The binder covers a largely helical surface of the Essential recombination function protein, where exposed charged side chains lie among nonpolar ones, bordered by strands and a loop.

Target sequence: MSNYKFKTTNIRGKQYVEVNERIKFFRQEEQYKNWGIHTEFPMLNEVECLCRASIVDSDGHTVAVGHAHEVRTASNINKTSYVENCETSAVGRALAMLGIGIDTSIASANEVETAIAQSEQPRDTKPSSPAKKAGNVKEEVSIMDKAVDYLKKSSDRSKAYDLVISKYGSELSEKQKAGLKKFVK

Starting nanobody sequence: QVQLVESGGGLVQAGDSLTLSCAASGRTGSINSMGWFRQHPGKEREFVASIRRTLSLTYYADSVKGRFTISRDDVKNMVYLQMNSLKPEDTAVYYCAASWLLGGRLEDSEDNYWGQGTQVTVSS

Predicted structure:
């Protein structure tokens, strides 16, 4: 059994794990030897993209999913790399759902750095999708549905619940958290 | 784990073309990016070109854009560098590299798998 220590990056006083550290762990661990990481882009155009990352076990069963959305003009880095950033974020979220590299935060260093870069970038155009914060109400409804589905499919619902609360707890009401807890038993 | 074997290097004249090949073997399913670096005598290794598994996105150093083309064959686990309009300043040892990590262009990293290198010499 490996005793892996994730490298962390300090960003504004908090410790975050880079997505590539999560990938390194995933690829080095014997339990994941024959597992796969698959990505697809349900939406991809010159303005924006959505990426869906799926973690697939050795039997071909999808055991975790992560999603990300990136807008080309949201930052200087995105102007040339929005697809790459989107894929990195989606994979990081999918690996976080397996509990990989989340002892300090579900959010990766990559996600935090992207959010900071976008907040410091003068906006040249309006994004075609709502800003992360402005979309939280819509994502709250979507988050609850995804959380229920994730818990129902998880082999360890207590760990899955803790992961969901760690990642989305600030975006979920107390009524929603109570509803999710009913799946733990 | 992963082994990389370069081929196709050699001596050519300025203006000629040359194709480098890199064969990957072993646990290749974990590779997300492959590419080429080169090292001039007495200098640090520099990026030349890379290609991602995802959407076959390609990246080129400014010094080779328009002259070099990177491509891949996933069935054969091969990556190719077509080098056209070669110049004496392209003379270097060319290294194939592969990474299991995500990002844009392939970075020069100790975490990469590396080939042993192949010499390309361009005479005037």
């Amino acid at each position: 059994m490996s005793n892996y220590k994730f490298k962390t990056t300090n960003i504004r006083g908090k410790q975050y794990v880079e997505v590539n550290e999560r990938i390194k762990f995933f690829r080095q661990e014997e339990q994941y030897k024959n597992w796969g990481i698959h990505t697809e882009f349900p939406m991809l155009n010159e303005v924006e993209c959505l990426c869906r990352a799926s973690i697939v076990d050795s039997d071909g069963h999808t055991v975790a999913v992560g999603h990300a959305h990136e807008v080309r003009t949201a930052s200087n880095i995105n102007k040339t790399s929005y697809v790459e950033n989107c894929e990195t974020s989606a994979v990081g979220r999918a690996l976080a759902m397996l509990g990989i590299g989340i002892d300090t935060s579900i959010a990766s260093a990559n996600e935090v750095e992207t959010a900071i870069a976008q907040s410091e970038q003068p906006r040249d155009t309006k994004p075609s999708s709502p800003a992360k914060k402005a979309g939280n109400v819509k994502e709250e409804v979507s988050i609850m549905d995804k959380a229920v589905d994730y818990l129902k499919k998880s082999s360890d619902r207590s760990k899955a619940y803790d992961l969901v609360i760690s990642k989305y707890g600030s975006e979920l009401s107390e009524k929603q958290k109570a509803g999710l807890k009913k799946f733990v038993k | 784990q992963v082994q990389l074997v370069e081929s196709g290097g050699g001596l050519v004249q300025a203006g000629d073309s040359l194709t480098l090949s890199c064969a990957a073997s072993g646990r290749t399913g974990s590779i997300n990016s492959m590419g080429w670096f080169r090292q001039h005598p007495g200098k640090e290794r520099e990026f030349v070109a890379s290609i991602r598994r995802t959407l076959s996105l390609t990246y080129y150093a400014d010094s080779v854009k328009g002259r070099f083309t990177i491509s891949r064959d996933d069935v054969k686990n091969m990556v190719y560098l077509q080098m056209n309009s070669l110049k004496p300043e392209d003379t270097a040892v060319y290294y194939c590299a592969a990474s299991w990590l995500l990002g844009g262009r392939l970075e020069d990293s100790e975490d990469n798998y590396w080939g042993q290198g192949t010499q390309v010499t361009v005479s005037s």

Numbering runs sequentially along each chain and follows no antibody scheme. Structures and outcomes alike are computed, so every verdict comes from a prediction and none from an assay. Each variant is built on the baseline, the best design so far, and compared with it.

T54->W/L57->Y changes the binder's CDR2, where T54 lies against target F41 and hydrogen-bonds to target E87, and L57 touches target E84. Carrying both substitutions, the modelled complex appears far less stable than the baseline. No reliable pose emerges, so the new contacts are unknown. The rings may be too bulky here, though neither is tested alone.

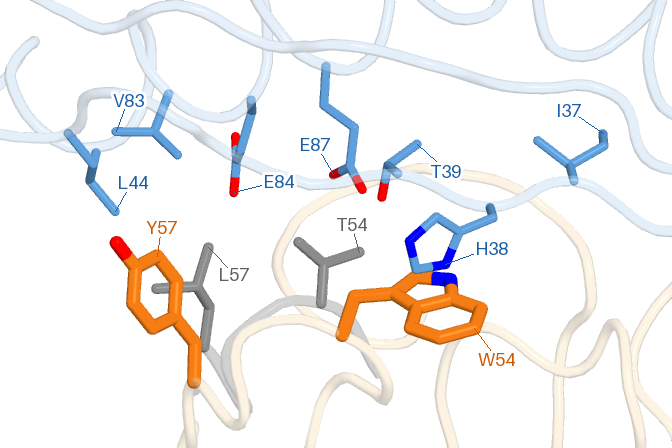
T54->W/L57->Y near target T39, E84 and E87, with old side chains in gray, new ones in orange and target residues in blue. These views use one predicted model apiece and draw its polar contacts as dashes; the text goes by what most predictions agree on, which may be fewer bonds.

T54->I replaces only the threonine beside target F41 and E87. This variant is predicted to be a far weaker binder, and its placement on the target is uncertain. Isoleucine keeps threonine's branched shape but is larger and has no hydroxyl, which suggests that the position needs a compact hydrogen-bond donor facing the E87 carboxylate.

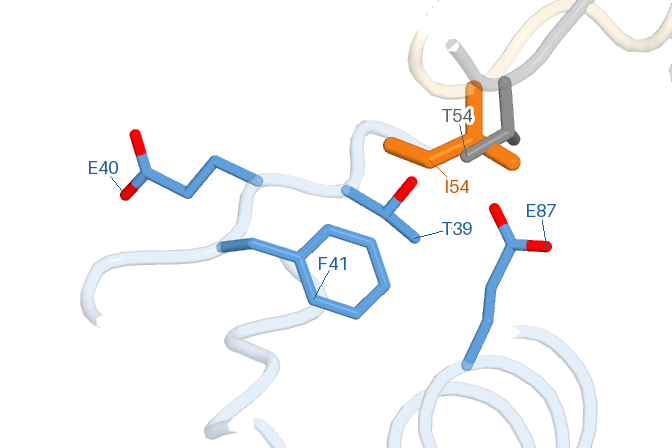
T54->I with target T39, F41 and E87.

G104->A/D111->T alters CDR3, where G104 only grazes target E84 and D111 forms a salt bridge with target K24. In the prediction, the pair seems to help binding. A104 now rests on E84 and binder L102 picks up target T88, while T111 holds no consistent contact. The added methyl may fill a gap or steady the loop, but credit cannot be divided between the substitutions. The salt bridge is apparently expendable in this combination. Both substitutions enter the baseline.

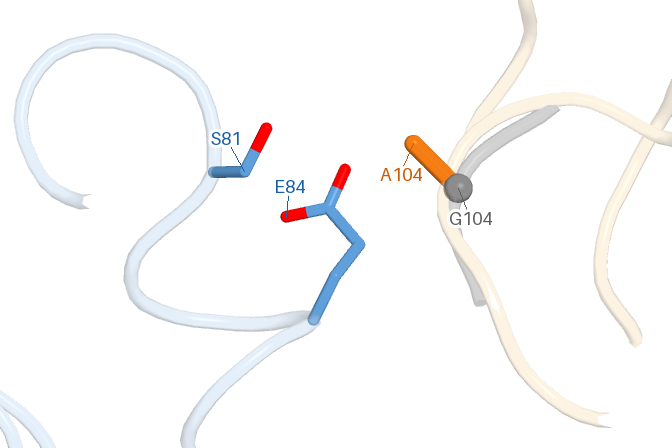
G104->A beside target S81 and E84, with the old binder laid onto the new pose.

L102->A/A104->G shortens two CDR3 side chains. L102 sits among target I23, E87, T88 and V91, with its backbone hydrogen-bonded to target N20, and A104 touches target E84. The computed complex appears much less stable, and the binder has no dependable pose. Since G104 is compatible with a pose in the starting design, the likelier cause is the loss of leucine's nonpolar bulk, although this pair does not prove it.

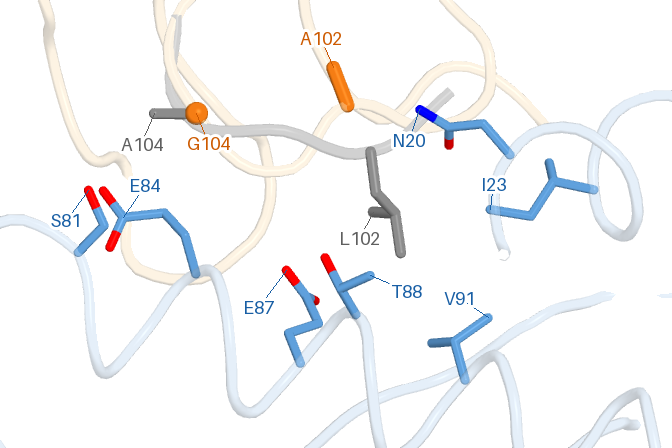
L102->A/A104->G laid onto the earlier design's pose, with target I23, E84, E87, T88 and V91.

L101->Y replaces the CDR3 leucine lying on target N20 and I23. The variant is a stronger predicted binder than the baseline. Tyrosine keeps those contacts and extends to target K24, while binder L102 slips off target T88. A broad ring plausibly covers this stretch of helix better than leucine does. Y101 is carried forward.

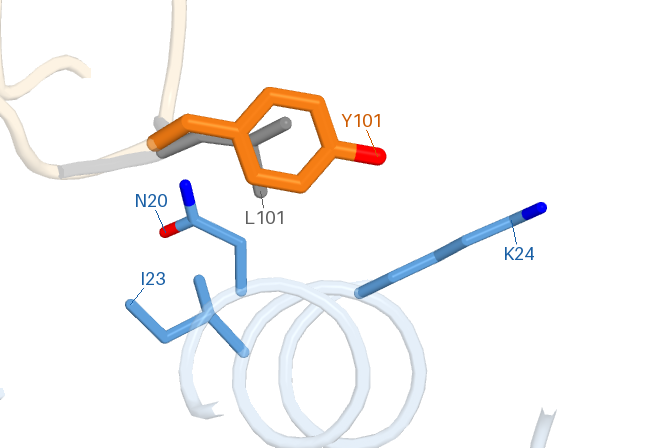
L101->Y against target N20, I23 and K24.

Y101->H puts a different ring where tyrosine spans target N20, I23 and K24. The substitution seems to hurt modelled binding badly. Histidine retains only N20, and binder W100 now touches the I23 it has vacated. Aromaticity alone appears insufficient, probably because the smaller, more polar imidazole makes a poor cover for an isoleucine.

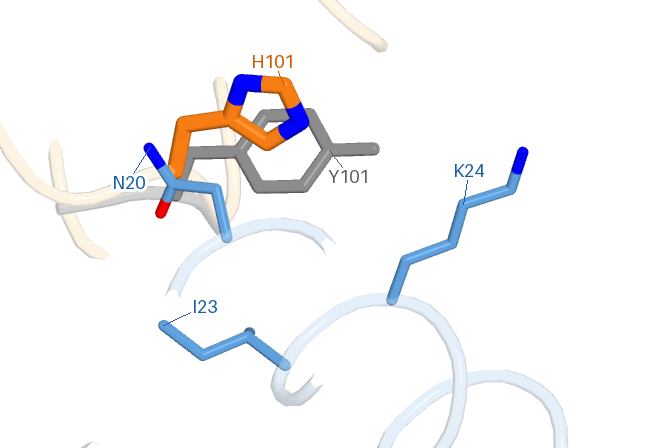
Y101->H with target N20, I23 and K24.

T54->S/Y101->S affects two loops. In this baseline, T54 hydrogen-bonds to target T39 and E87 and touches F41, while Y101 covers target N20, I23 and K24. With both serines, the predicted complex appears less stable. S54 keeps the bond to E87 but loses T39 and F41, and S101 reaches only N20. Both sites give up nonpolar contact, so either could account for the decline.

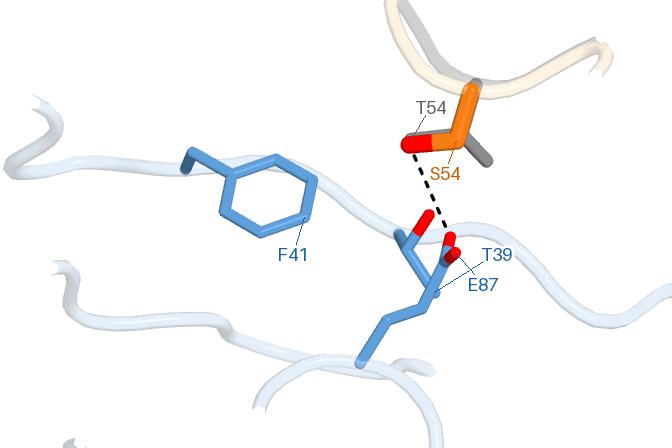
T54->S with target T39, F41 and E87.

Y59->S/L102->V replaces a CDR2 tyrosine that hydrogen-bonds to target E84 and the leucine set against target I23, E87 and V91. This variant is expected to bind far more weakly than the baseline. S59 has no lasting contact. V102 keeps the backbone bond to target N20 and touches I23 and T88, but no longer E87 or V91. Binder A104 also leaves E84, while binder E110 gains a hydrogen bond to N20. Both new side chains are probably too short to do the work of the old ones.

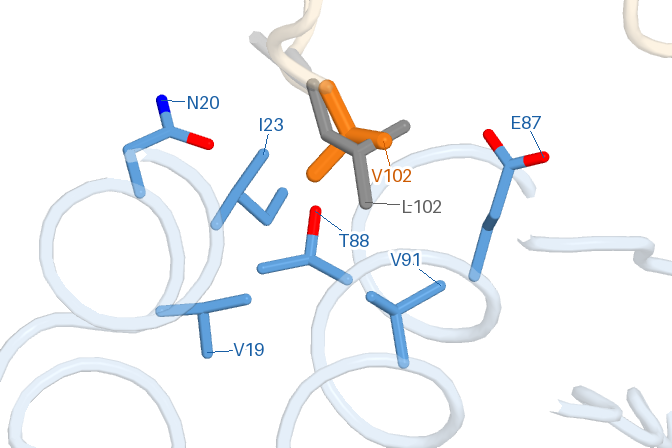
L102->V among target N20, I23, E87, T88 and V91.

R52->E/L57->K changes the charges on CDR2. R52 lies along target E84 and forms a salt bridge with target E87, whereas L57 only brushes target V83 and E84. Together they seem to hurt predicted binding severely, leaving no trustworthy pose. A glutamate at 52 would face two target carboxylates, so repulsion is a reasonable explanation, though the lysine's share is unknown.

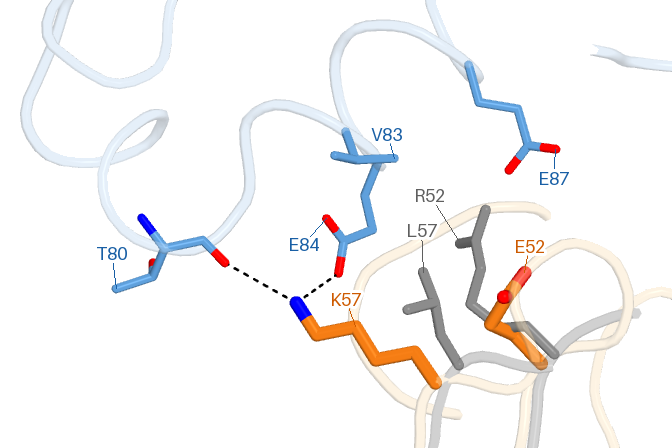
R52->E/L57->K near target V83, E84 and E87.

E110->Q removes the charge from a CDR3 residue that is hardly in contact with target N20. The modelled complex appears about as stable as the baseline. Glutamine is just as marginal to N20, and binder A104 loses its contact with target E84. The charge at 110 seems to matter little in this design, and the baseline keeps glutamate.

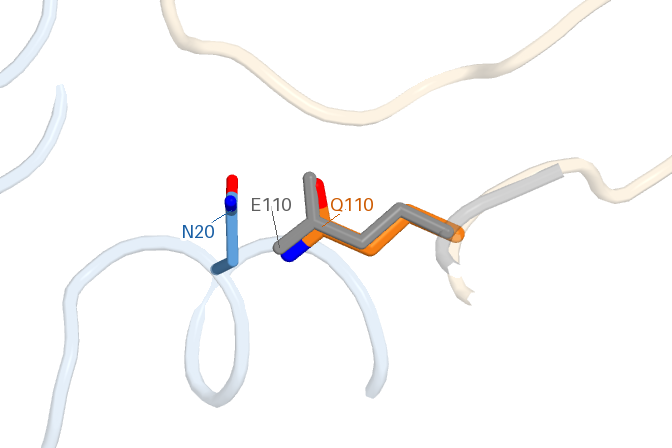
E110->Q beside target N20.

G29->W/L102->F introduces rings in CDR1 and CDR3. G29 only skims target R27, while L102 contacts target I23, E87 and V91 and bonds to N20 through its backbone. The variant is predicted to bind more strongly. W29 hydrogen-bonds to the backbone of target K33 and lies against N34. F102 keeps the leucine's side-chain partners and adds target I37, though the backbone bond is gone. Elsewhere, binder E110 bonds to N20 and binder Y101 leaves K24. Fuller burial at 102 and a new hold on the target's loop could each contribute, and the two become part of the baseline together.

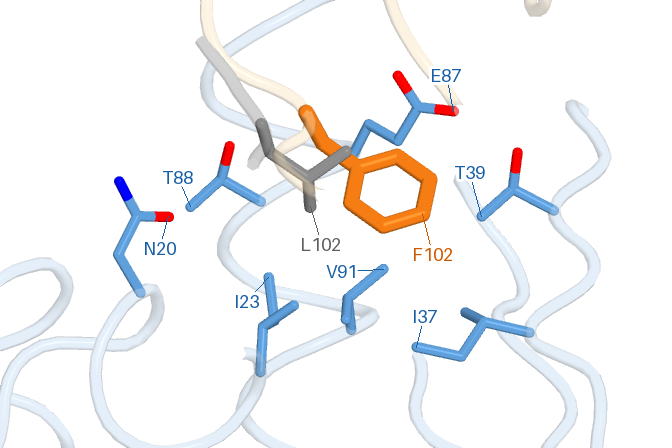
L102->F among target I23, I37, E87 and V91.

A104->K lengthens the small residue resting on target E84. By prediction, the substitution seems neutral for binding. Lysine touches target S81 as well as E84, and binder Y101 regains target K24, but no salt bridge appears. The position evidently has room for a long chain, whose added contact may be too exposed to matter. A104 stays.

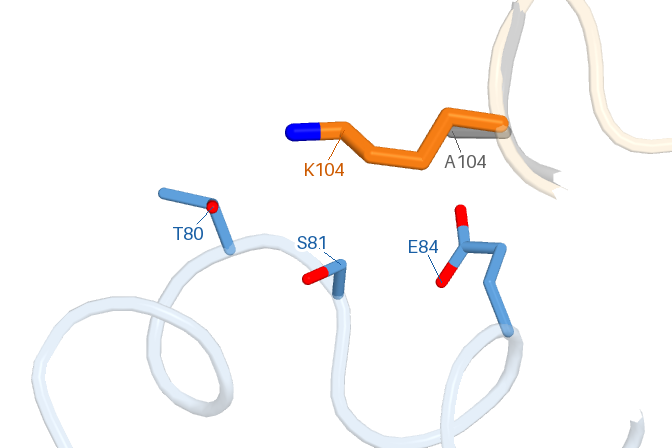
A104->K with target S81 and E84.

T54->N/W100->Y replaces the threonine at target F41 and E87, along with the CDR3 tryptophan lying across target K24, R27 and Q28. Carrying this pair, the computed complex appears less stable. N54 hydrogen-bonds to E87 and to both the side chain and backbone of target T39, but leaves F41. Y100 keeps K24 and R27 and trades Q28 for I23. Binder Y101 adds K24, and binder F102 adds T39 and a backbone bond to T88. These gains do not explain the result; losing threonine's methyl or tryptophan's wider ring may outweigh them.

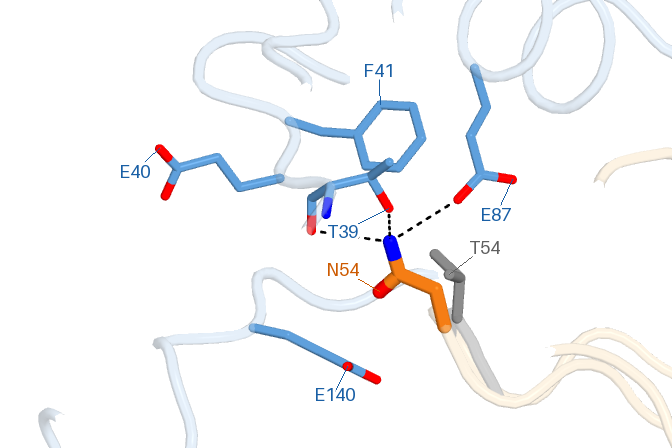
T54->N with target T39, F41 and E87, the old binder laid onto the new pose.

L57->R places a positive charge where leucine touches target E84. The variant is essentially no different from the baseline in predicted binding. Arginine contacts target V83 and E84 and forms a salt bridge with the latter. An ion pair at the edge of an interface may only repay the cost of shedding water and fixing a flexible chain. L57 is retained.

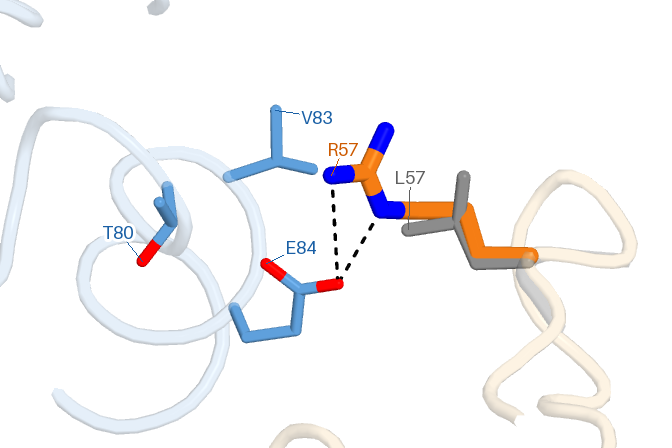
L57->R beside target V83 and E84.

Y101->L restores the starting residue where tyrosine now lies on target N20 and I23. The reversal seems to hurt predicted binding. Leucine touches N20, I23 and also K24, so the contacts do not account for the drop, and reaching K24 is unlikely to be tyrosine's whole advantage. Tyrosine comes out ahead in both backgrounds, perhaps because its flat, rigid ring fits the helix more closely.

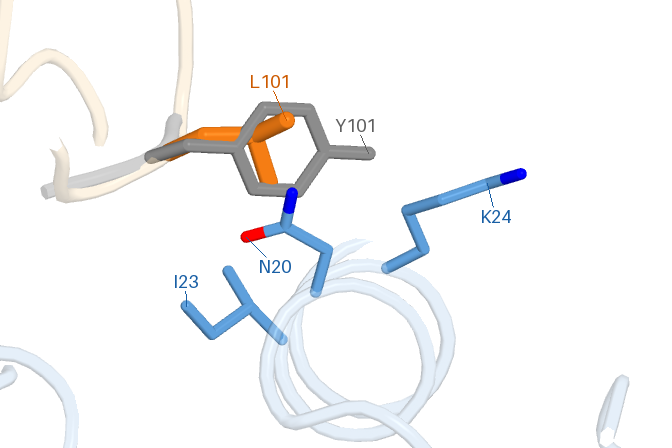
Y101->L against target N20, I23 and K24.

S30->K/Y101->K substitutes a CDR1 serine touching target R27 and the tyrosine on target N20 and I23. With both lysines, the modelled complex appears far less stable. K30 still touches target R27, but K101 keeps only N20. Binder W29 loses its hold on target K33 and N34, binder W100 shifts from K24 to I23, and the binder's own R27 sits close to the like-charged target K33. Extra positive charge probably suits this basic region poorly, and the loss of the ring over I23 may add to the damage.

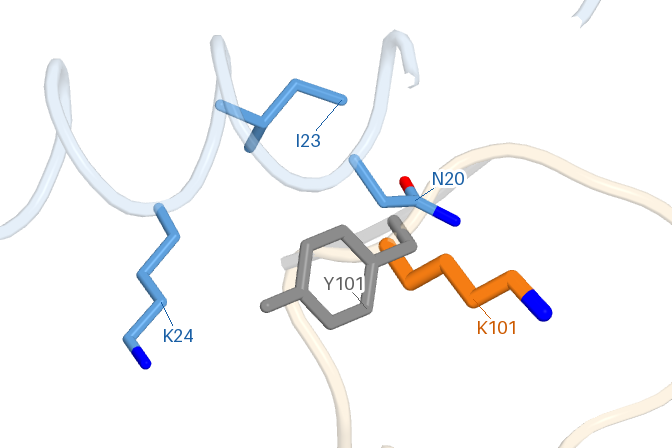
Y101->K with target N20, I23 and K24.

The best design overall carries G29->W/L101->Y/L102->F/G104->A/D111->T. It has a confidently modelled interface and is predicted to bind far better than the start.

Final sequence: QVQLVESGGGLVQAGDSLTLSCAASGRTWSINSMGWFRQHPGKEREFVASIRRTLSLTYYADSVKGRFTISRDDVKNMVYLQMNSLKPEDTAVYYCAASWYFGARLEDSETNYWGQGTQVTVSS

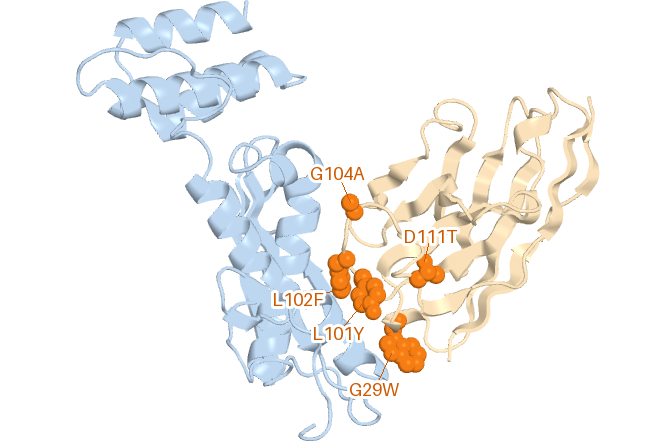
The whole final complex, with the target in pale blue, the binder in pale orange and side chains that differ from the start as orange spheres.

For this target, the predictions favor large, mostly nonpolar side chains in the binder's CDR3: tryptophan at 100 across target K24, R27 and Q28, tyrosine at 101 over target N20 and I23, and phenylalanine at 102 against target I23, I37, E87 and V91. The tyrosine preference is tested directly, while the other two rest on paired substitutions, as does the case for binder W29 at the target's K33 and N34 loop.

On CDR2, they favor partners for the target's glutamates: arginine at 52 for E87, tyrosine at 59 for E84, and threonine at 54, which both bonds to E87 and touches F41. Binder positions 57, 104 and 110 are more tolerant, with no predicted gain from arginine, lysine and glutamine respectively. The changes to avoid, judging by the models, are a bulky or purely nonpolar residue at 54, an acid at 52, a shorter side chain at 102, and small polar or basic residues at 101, especially alongside added positive charge in CDR1.